# Reading a Nanobody Interface, One Swap at a Time

The target is a small cytoplasmic protein from Pseudomonadota, and the sequence shown may be one domain of it. Its site for the binder is built mostly from helices, with the loop residues M1, N2 and P3 at one edge. Much of the surface is greasy: I5, L6, L51, L55, L60, L63, A65, P66, I67 and A70. Charged residues sit among these, with E7 and E50 negative and K69 positive.

Target sequence: MNPDILEKLVTMKMPFGKHAGRALADLPGNYLAWFAREGFPKSELGQLLELMHTLDHNGLRGLLAPIQKAHGMTSRLREND

The binder is a nanobody, a single antibody domain that reaches its target mainly through three loops, CDR1, CDR2 and CDR3. Residues are numbered sequentially along each chain, not by an antibody scheme.

Starting binder sequence: QVQLVESGGGLVQAGGSLRLSCAASGSISNILMMGWYRQAPGKQRELVATIIGGGILIYADSVKGRFTISRDNAKNTVYLQMNSLKPEDTAVYYCRHLLYRGGILYDYWGQGTQVTVSS

Here is the predicted structure of the unmutated complex.
């Protein structure tokens, strides 16, 4: 398992579809559930979507809030570049 | 399965230090995060410090600069070094491990250890 997997949920953006450009951690639960019914892609993206769905399904989406806050602060500092 | 046992709590004067330990027994592969939470009487449980699986450290603002989270993977143990303790740090401290294997999340909590900081 990639040790950075939770951080990637916060930083990686959906590359296609209705929610393209949104962080994976911000994807709606019904969108993730659609992938669970139809199948996740056989890729790193698919693994991340499956984890995000699993966190959401177990009521654990809130675990990402401290990580999102830390990256929000980092992003603000880098916006001046 | 996995059991988490906290130790190191107790009574300490303001300005003092304590070191909490959380020993994990059982299989602890595929850790997404591990960390410390605390709950003071009449308050909701709050995050204190966490290690994200890749080694990223996150601290609550109220403890930054005073508390340090670390781990010893050989001993399956997570530590919380608490310096410059304040009465406001008085709480039950809980260890948490979140594992992800085989598409399933395993969310383990310890029983808690009391930390009491006297003025």
């Amino acid at each position: 398992m990639n040790p950075d997997i939770l951080e990637k949920l916060v930083t990686m953006k959906m590359p296609f579809g209705k929610h393209a450009g949104r962080a994976l951690a911000d994807l709606p639960g019904n969108y993730l559930a659609w992938f669970a019914r139809e199948g996740f892609p056989k890729s790193e993206l698919g693994q991340l979507l499956e984890l995000m769905h699993t966190l959401d399904h177990n009521g654990l989406r809130g675990l990402l809030a401290p990580i999102q806050k830390a990256h929000g602060m980092t992003s603000r500092l880098r916006e001046n570049d | 399965q996995v059991q988490l046992v906290e130790s190191g709590g107790g009574l300490v004067q303001a300005g003092g230090s304590l070191r909490l330990s959380c020993a994990a027994s059982g299989s602890i592969s595929n850790i997404l995060m591990m960390g410390w939470y605390r709950q003071a009487p009449g308050k909701q449980r709050e995050l204190v410090a966490t290690i994200i699986g890749g080694g990223i450290l996150i601290y609550a603002d109220s403890v930054k600069g005073r508390f340090t989270i670390s781990r010893d993977n050989a001993k399956n143990t997570v530590y919380l070094q608490m310096n410059s303790l304040k009465p406001e740090d008085t709480a039950v401290y809980y260890c948490r491990h979140l594992l992800y294997r085989g598409g399933i999340l395993y969310d383990y909590w310890g029983q808690g250890t009391q930390v009491t900081v006297s003025s």

All structures and binding outcomes here are the output of a structure prediction model; none was measured in a laboratory. Each mutant is compared with the baseline, meaning the best design so far, and replaces it only if predicted binding improves.

## Mutant 1: Y100V

Y100 lies in CDR3 of the binder. What happens if this tyrosine becomes a valine?

The swap is predicted to weaken binding greatly, so the baseline stays as it is. In the baseline, Y100 rests against the target's M1, L51 and T54. With V100, the model cannot settle on a placement, so no new contacts can be read. A likely reason is size: valine is much smaller than tyrosine and has no aromatic ring to cover those three residues.

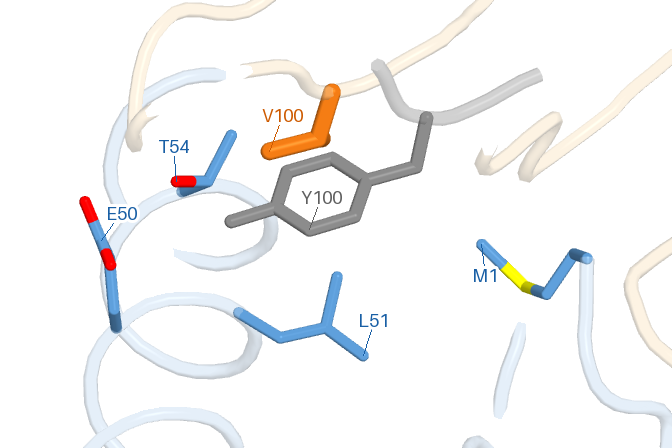
Close-up of Y100V, with the old side chain in gray, the new one in orange and target residues M1, E50, L51 and T54 in blue. Here and below, any dashes link polar atoms that lie close in one sampled model; a bond that most other predictions lack is treated as absent in the text.

## Mutant 2: Y100V and G103N

Suppose the same valine arrives together with a second CDR3 swap, G103N. How does the pair compare with the baseline?

Predicted binding is reduced, though less severely than with Y100V alone, and the baseline is kept. V100 now only grazes the target's L51. N103 does more than the glycine did, lying against E50 and hydrogen bonding to it, which suits a polar side chain beside a charged one. The whole binder shifts, however, and L32 loses M1 while L47 loses P66. Since Y100V was also tried alone, G103N appears to soften the damage without repairing it.

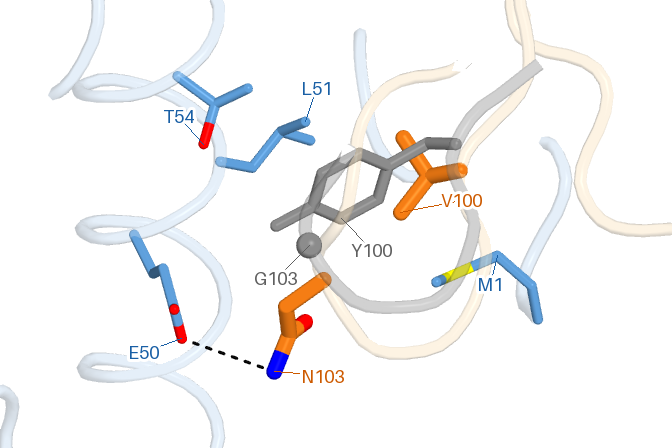
Close-up of Y100V and G103N, with target residues M1, E50, L51 and T54.

## Mutant 3: L32W

L32 sits in CDR1. Can tryptophan, a far larger side chain, take its place?

Predicted binding is greatly reduced, and the baseline does not change. L32 nestles against the target's M1 and L6, but the model finds no reliable pose for the W32 mutant. Tryptophan is greasy too, so loss of hydrophobic character is not the obvious problem; its bulk may be.

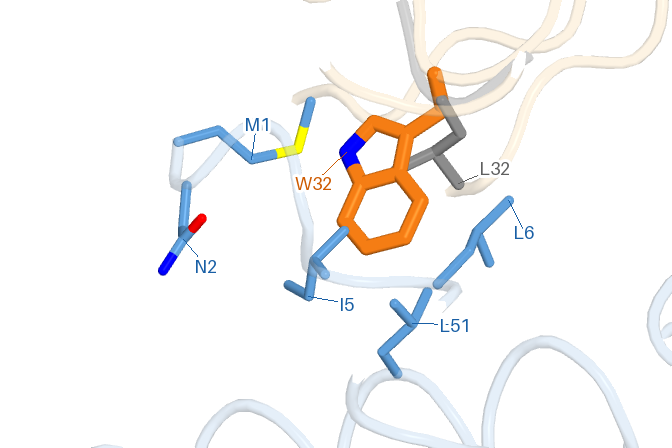
Close-up of L32W laid onto the earlier design's pose, with target residues M1, N2, I5, L6 and L51.

## Mutant 4: L32F

Phenylalanine is smaller than tryptophan but still aromatic. How does it fare at position 32?

This swap, too, is predicted to weaken binding, by a smaller margin than tryptophan, and is not carried forward. F32 holds on to L6 and picks up I5 and L51, yet it gives up M1. A backbone hydrogen bond between the binder's G54 and the target's P3 also disappears. The contact count at position 32 does not explain the loss; the ring may simply be too large to sit here without disturbing its surroundings.

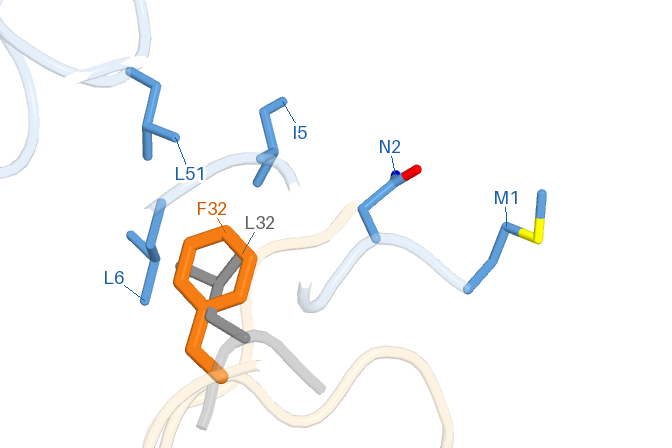
Close-up of L32F, with target residues M1, N2, I5, L6 and L51.

## Mutant 5: N30D and G53I

Here one swap falls in CDR1, N30D, and another in CDR2, G53I. What do they do together?

The pair is predicted to strengthen binding, and this mutant becomes the new baseline. G53 merely brushed the target's P3, whereas I53 lies against M1, P3, I5 and L6. Glycine has no side chain to offer, so a greasy one probably suits this greasy patch better. D30 touches M1 more lightly than N30 did, and I52 lets go of L6. Because the swaps came together, neither can be given sole credit.

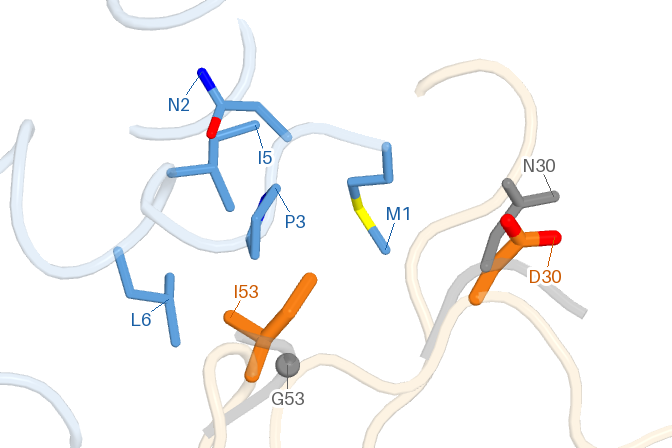
Close-up of G53I and N30D, with target residues M1, N2, P3, I5 and L6.

## Mutant 6: I52L and R96S

I52 is in CDR2 and R96 in CDR3. What follows when they become leucine and serine?

Predicted binding is reduced, and the baseline remains. L52 trades the target's I67 for L63, while S96 makes no lasting contact where R96 had lain along L63. The pose moves as well: I56 gains I67, but L105 loses L55 and the salt bridge from D61 to the target's K69 breaks. Serine's small size may leave L63 less covered, though this mutant alone cannot separate the two swaps.

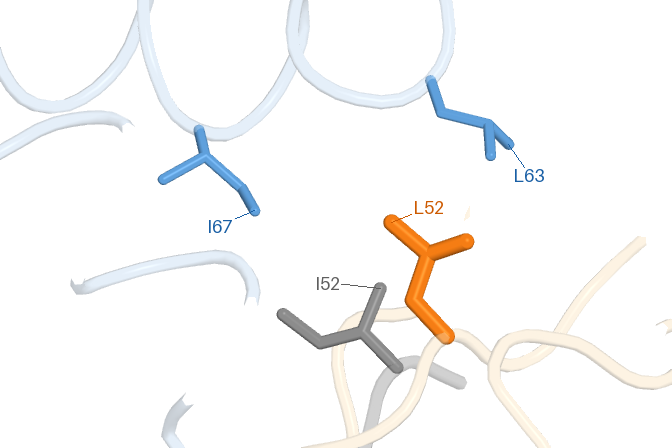
Close-up of I52L, with target residues L63 and I67.

## Mutant 7: I56V and L105F

Now one side chain shrinks, I56V in CDR2, and another grows, L105F in CDR3. What is the effect?

A large loss of predicted binding is the answer, and neither swap is kept. I56 had only light contact with the target's E7 and R78, while L105 was firmly placed against T54, L55 and N58. The mutant gets no dependable pose, so its contacts are unknown. The change of size at L105 is a plausible cause because that residue had more to lose, but the pairing leaves this open.

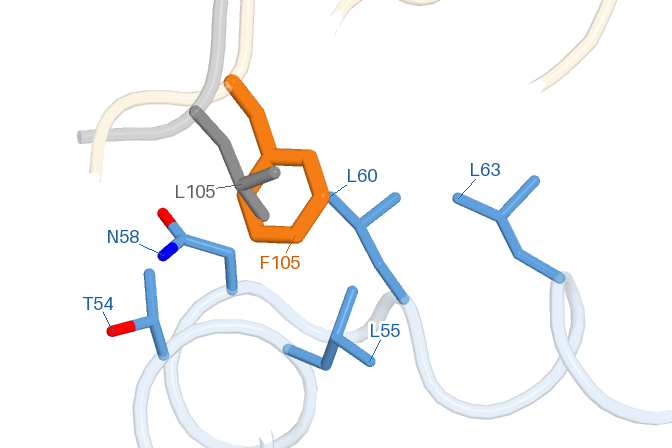
Close-up of L105F, with target residues T54, L55, N58, L60 and L63.

## Mutant 8: Y100F and L105V

Phenylalanine keeps the ring of Y100 but drops its hydroxyl, and valine trims L105. Does the CDR3 tolerate both?

The two swaps are predicted to weaken binding greatly, leaving the baseline in place. Y100 had covered M1, L51 and T54, and L105 had covered T54, L55 and N58; the model offers no trustworthy replacement for either set. Lost polarity at one position and lost size at the other could each contribute, and nothing here tells them apart.

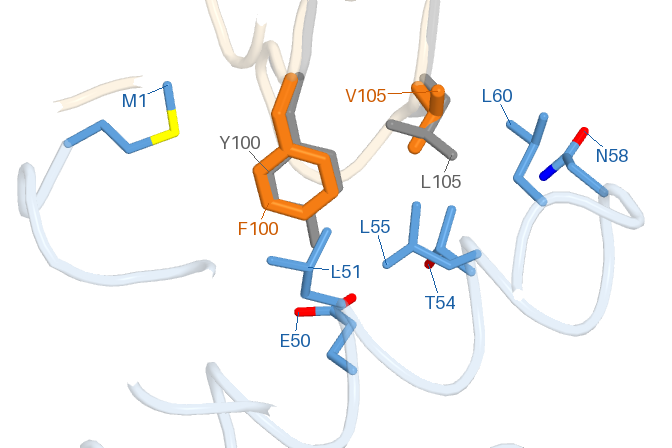
Close-up of Y100F and L105V laid onto the earlier design's pose, with target residues M1, E50, L51, T54, L55, N58 and L60.

## Mutant 9: Y100T

Threonine keeps a hydroxyl but has no ring. Is that enough at position 100?

Predicted binding falls sharply, and the baseline stands. Y100's contacts with M1, L51 and T54 have no readable successor, as the mutant's pose is uncertain. T100, like V100, is a small side chain, so the inference is that a hydroxyl alone cannot make up for the missing bulk.

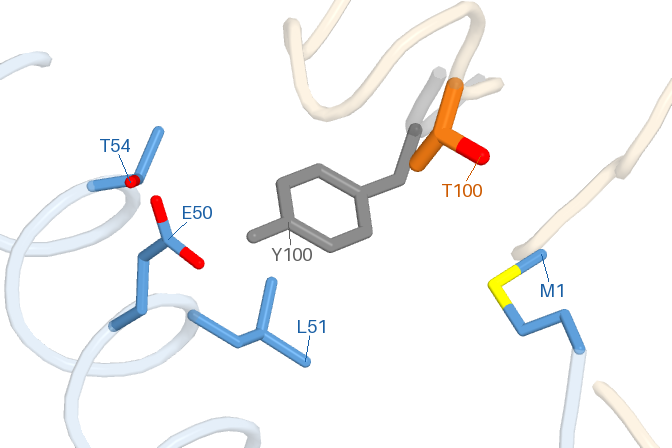
Close-up of Y100T laid onto the earlier design's pose, with target residues M1, E50, L51 and T54.

## Mutant 10: G54D

G54 is a CDR2 glycine beside the target's P3. What does an aspartate do there?

It is predicted to weaken binding, and G54 is retained. The new residue does gain something: its backbone hydrogen bonds to the backbone of P3 and also to R78. But its negative charge now lies near the target's D4 and E7, both negative as well. Repulsion between like charges probably outweighs the added hydrogen bonds.

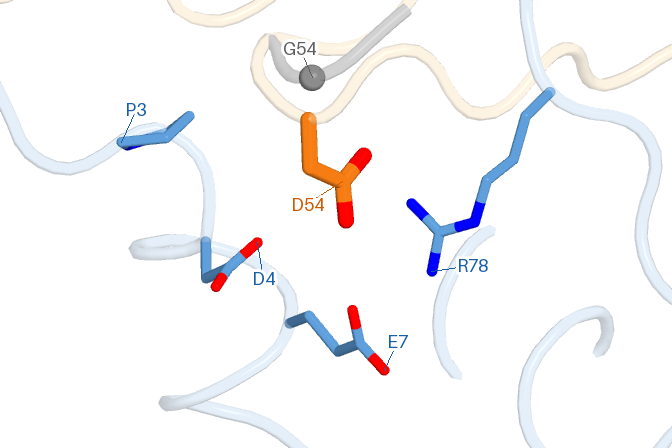
Close-up of G54D, with target residues P3, D4, E7 and R78.

## Mutant 11: I53W and I58T

Two CDR2 isoleucines change at once, I53 to tryptophan and I58 to threonine. Where does that leave the design?

Predicted binding is reduced, and both isoleucines stay in the baseline. W53 keeps M1, P3 and L6, adds N2, and hydrogen bonds through its side chain to N2's backbone, but loses I5. T58 keeps P66 and loses I67. The pose shifts, and the D61 salt bridge with K69 is lost. Threonine is smaller and more polar than isoleucine, which may suit P66 and I67 poorly; the share owed to W53 is unknown.

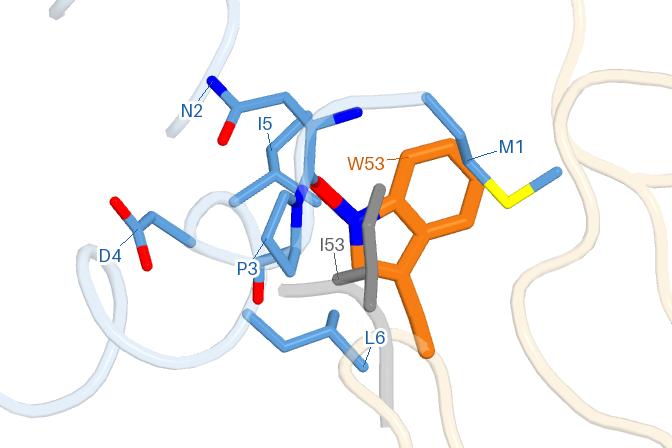
Close-up of I53W, with target residues M1, N2, P3, D4, I5 and L6.

## Mutant 12: L32P and Y100V

What if L32 becomes proline while Y100 becomes valine?

The result is a large predicted loss, and the baseline is unchanged. L32 had touched M1 and L6, and Y100 had touched M1, L51 and T54; no convincing pose replaces them. Y100V was already very costly alone in the starting design, so its small size may account for much of this. What L32P adds cannot be read.

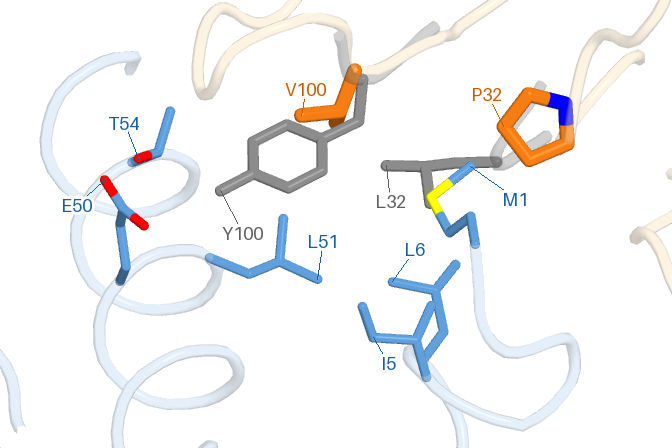
Close-up of Y100V and L32P laid onto the earlier design's pose, with target residues M1, I5, L6, E50, L51 and T54.

## Mutant 13: I52L

Leucine returns at position 52, this time with R96 left intact. What changes?

Predicted binding is improved, and L52 enters the baseline. I52 reached only I67, while L52 meets L6, L63 and I67. Leucine has the same size and greasiness as isoleucine but a different shape, which may fit this pocket of side chains better. I56 gains I67 and L98 gains L60, although L47 loses P66 and the D61 salt bridge with K69 goes. Against the same baseline, I52L with R96S did worse, so R96S appears to be the costly part of that pair.

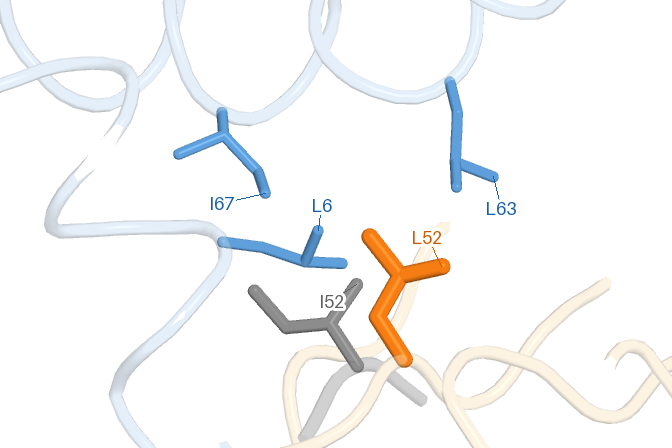
Close-up of I52L, with target residues L6, L63 and I67.

## Mutant 14: I51T

I51 is in CDR2 but makes no steady contact with the target. Does a polar threonine matter there?

Predicted binding is essentially unchanged, and the baseline keeps I51. T51 makes no steady contact either. With nothing at the interface gained or lost, a neutral result is unsurprising.

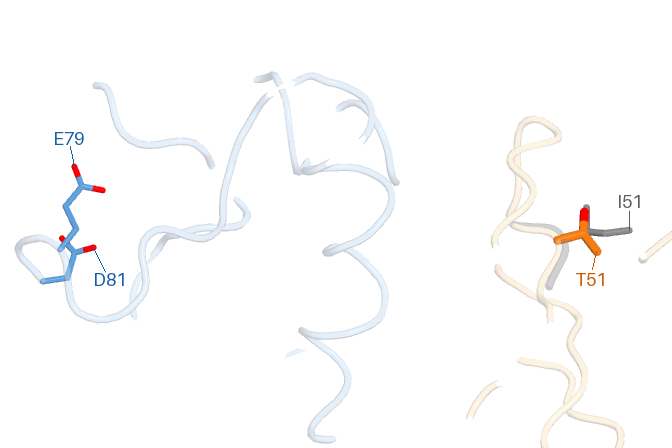
Close-up of I51T, with target residues E79 and D81.

## Mutant 15: L32M and L52W

Methionine replaces L32, and tryptophan replaces L52. How does the pair perform?

The predicted outcome is about level with the baseline, which is therefore kept. M32 holds L6 and exchanges M1 for L51; W52 retains L6, L63 and I67. Elsewhere, M33 loses L63, I53 loses I5 and I56 loses I67. Both new side chains are still hydrophobic, which may be why little changes overall, though a gain from one could be hiding a loss from the other.

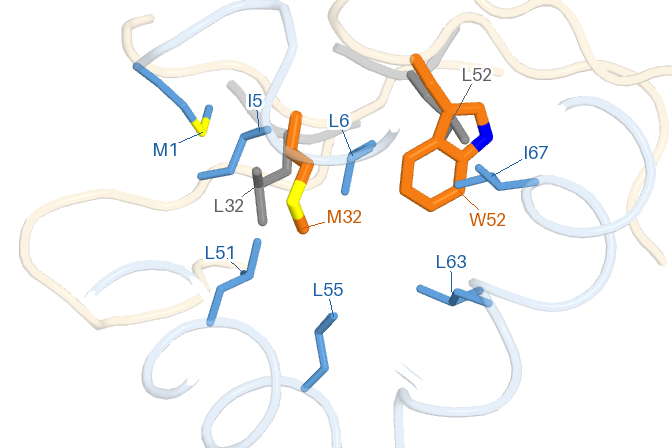
Close-up of L32M and L52W, with target residues M1, I5, L6, L51, L55, L63 and I67.

## Mutant 16: L52F and Y100D

L52 becomes phenylalanine, and Y100 becomes a negatively charged aspartate. What is the outcome?

Binding is predicted to weaken greatly, so neither swap is adopted. L52's contacts with L6, L63 and I67, and Y100's with M1, L51 and T54, give way to a pose too uncertain to interpret. Aspartate is small and charged, a poor substitute for an aromatic ring beside M1 and L51. That makes Y100D a reasonable suspect, but L52F was not tested alone.

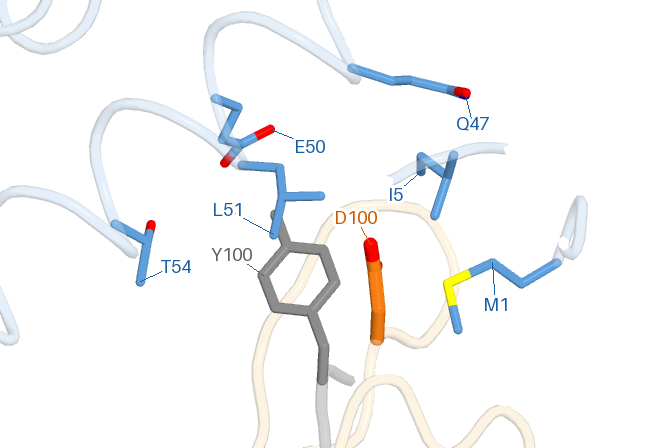
Close-up of Y100D, with target residues M1, I5, Q47, E50, L51 and T54.

## Mutant 17: I56F and I58M

In CDR2, I56 becomes phenylalanine and I58 becomes methionine. What do these larger or longer greasy side chains do?

Together they are predicted to strengthen binding, and the mutant becomes the baseline. F56 keeps E7 and I67 and adds P66 and A70; M58 keeps P66 and adds A65. D30 settles against M1 and L52 gains P66. There are costs: Y100 loses M1, and the binder's K64 now lies near the target's K69, a pair of like charges. Broader hydrophobic cover probably helps, but credit belongs to the pair.

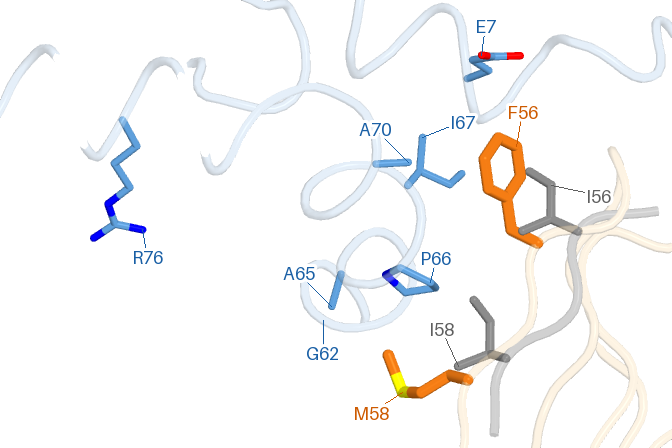
Close-up of I56F and I58M, with target residues E7, G62, A65, P66, I67, A70 and R76.

## The final design

The last baseline is the best design overall. It carries N30D, I52L, G53I, I56F and I58M, and its predicted binding is far better than the starting design's.

Final binder sequence: QVQLVESGGGLVQAGGSLRLSCAASGSISDILMMGWYRQAPGKQRELVATILIGGFLMYADSVKGRFTISRDNAKNTVYLQMNSLKPEDTAVYYCRHLLYRGGILYDYWGQGTQVTVSS

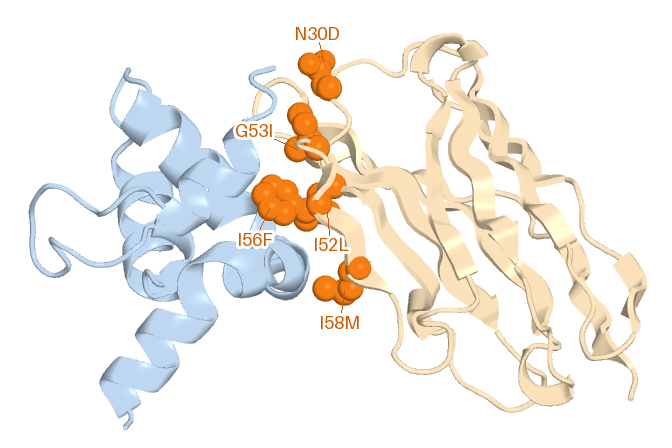
The whole final complex, with the target in pale blue, the binder in pale orange and the side chains that differ from the start as orange spheres.

## What this target wants from a binder

The predictions favor a greasy CDR2 laid across the target's helices. Position 52 has the clearest evidence: leucine, tested alone, improves on isoleucine by reaching L6, L63 and I67. Isoleucine at 53 suits M1, P3, I5 and L6, although it arrived with N30D. Phenylalanine at 56 and methionine at 58 cover E7, A65, P66, I67 and A70, and were tested only as a pair. Position 54 is best left as glycine, since aspartate brings negative charge close to D4 and E7.

In CDR3, the predictions favor a large aromatic at 100, beside L51 and T54. Valine and threonine each cost a great deal alone, while phenylalanine and aspartate failed in pairs, so the value of tyrosine's hydroxyl is unsettled. Leucine at 105 looks worth keeping, though both of its replacements came with other swaps. R96 also seems useful, since serine there turned a favorable leucine swap into a loss.

In CDR1, position 32 favors a medium-sized, greasy side chain against L6. Leucine serves well, methionine was tolerated alongside L52W, and the aromatic rings did worse. The salt bridge from D61 to K69 seems dispensable, as predicted binding improved when it was lost. What to avoid, then, is small or charged side chains at 100, bulky rings at 32 and added negative charge near D4 and E7.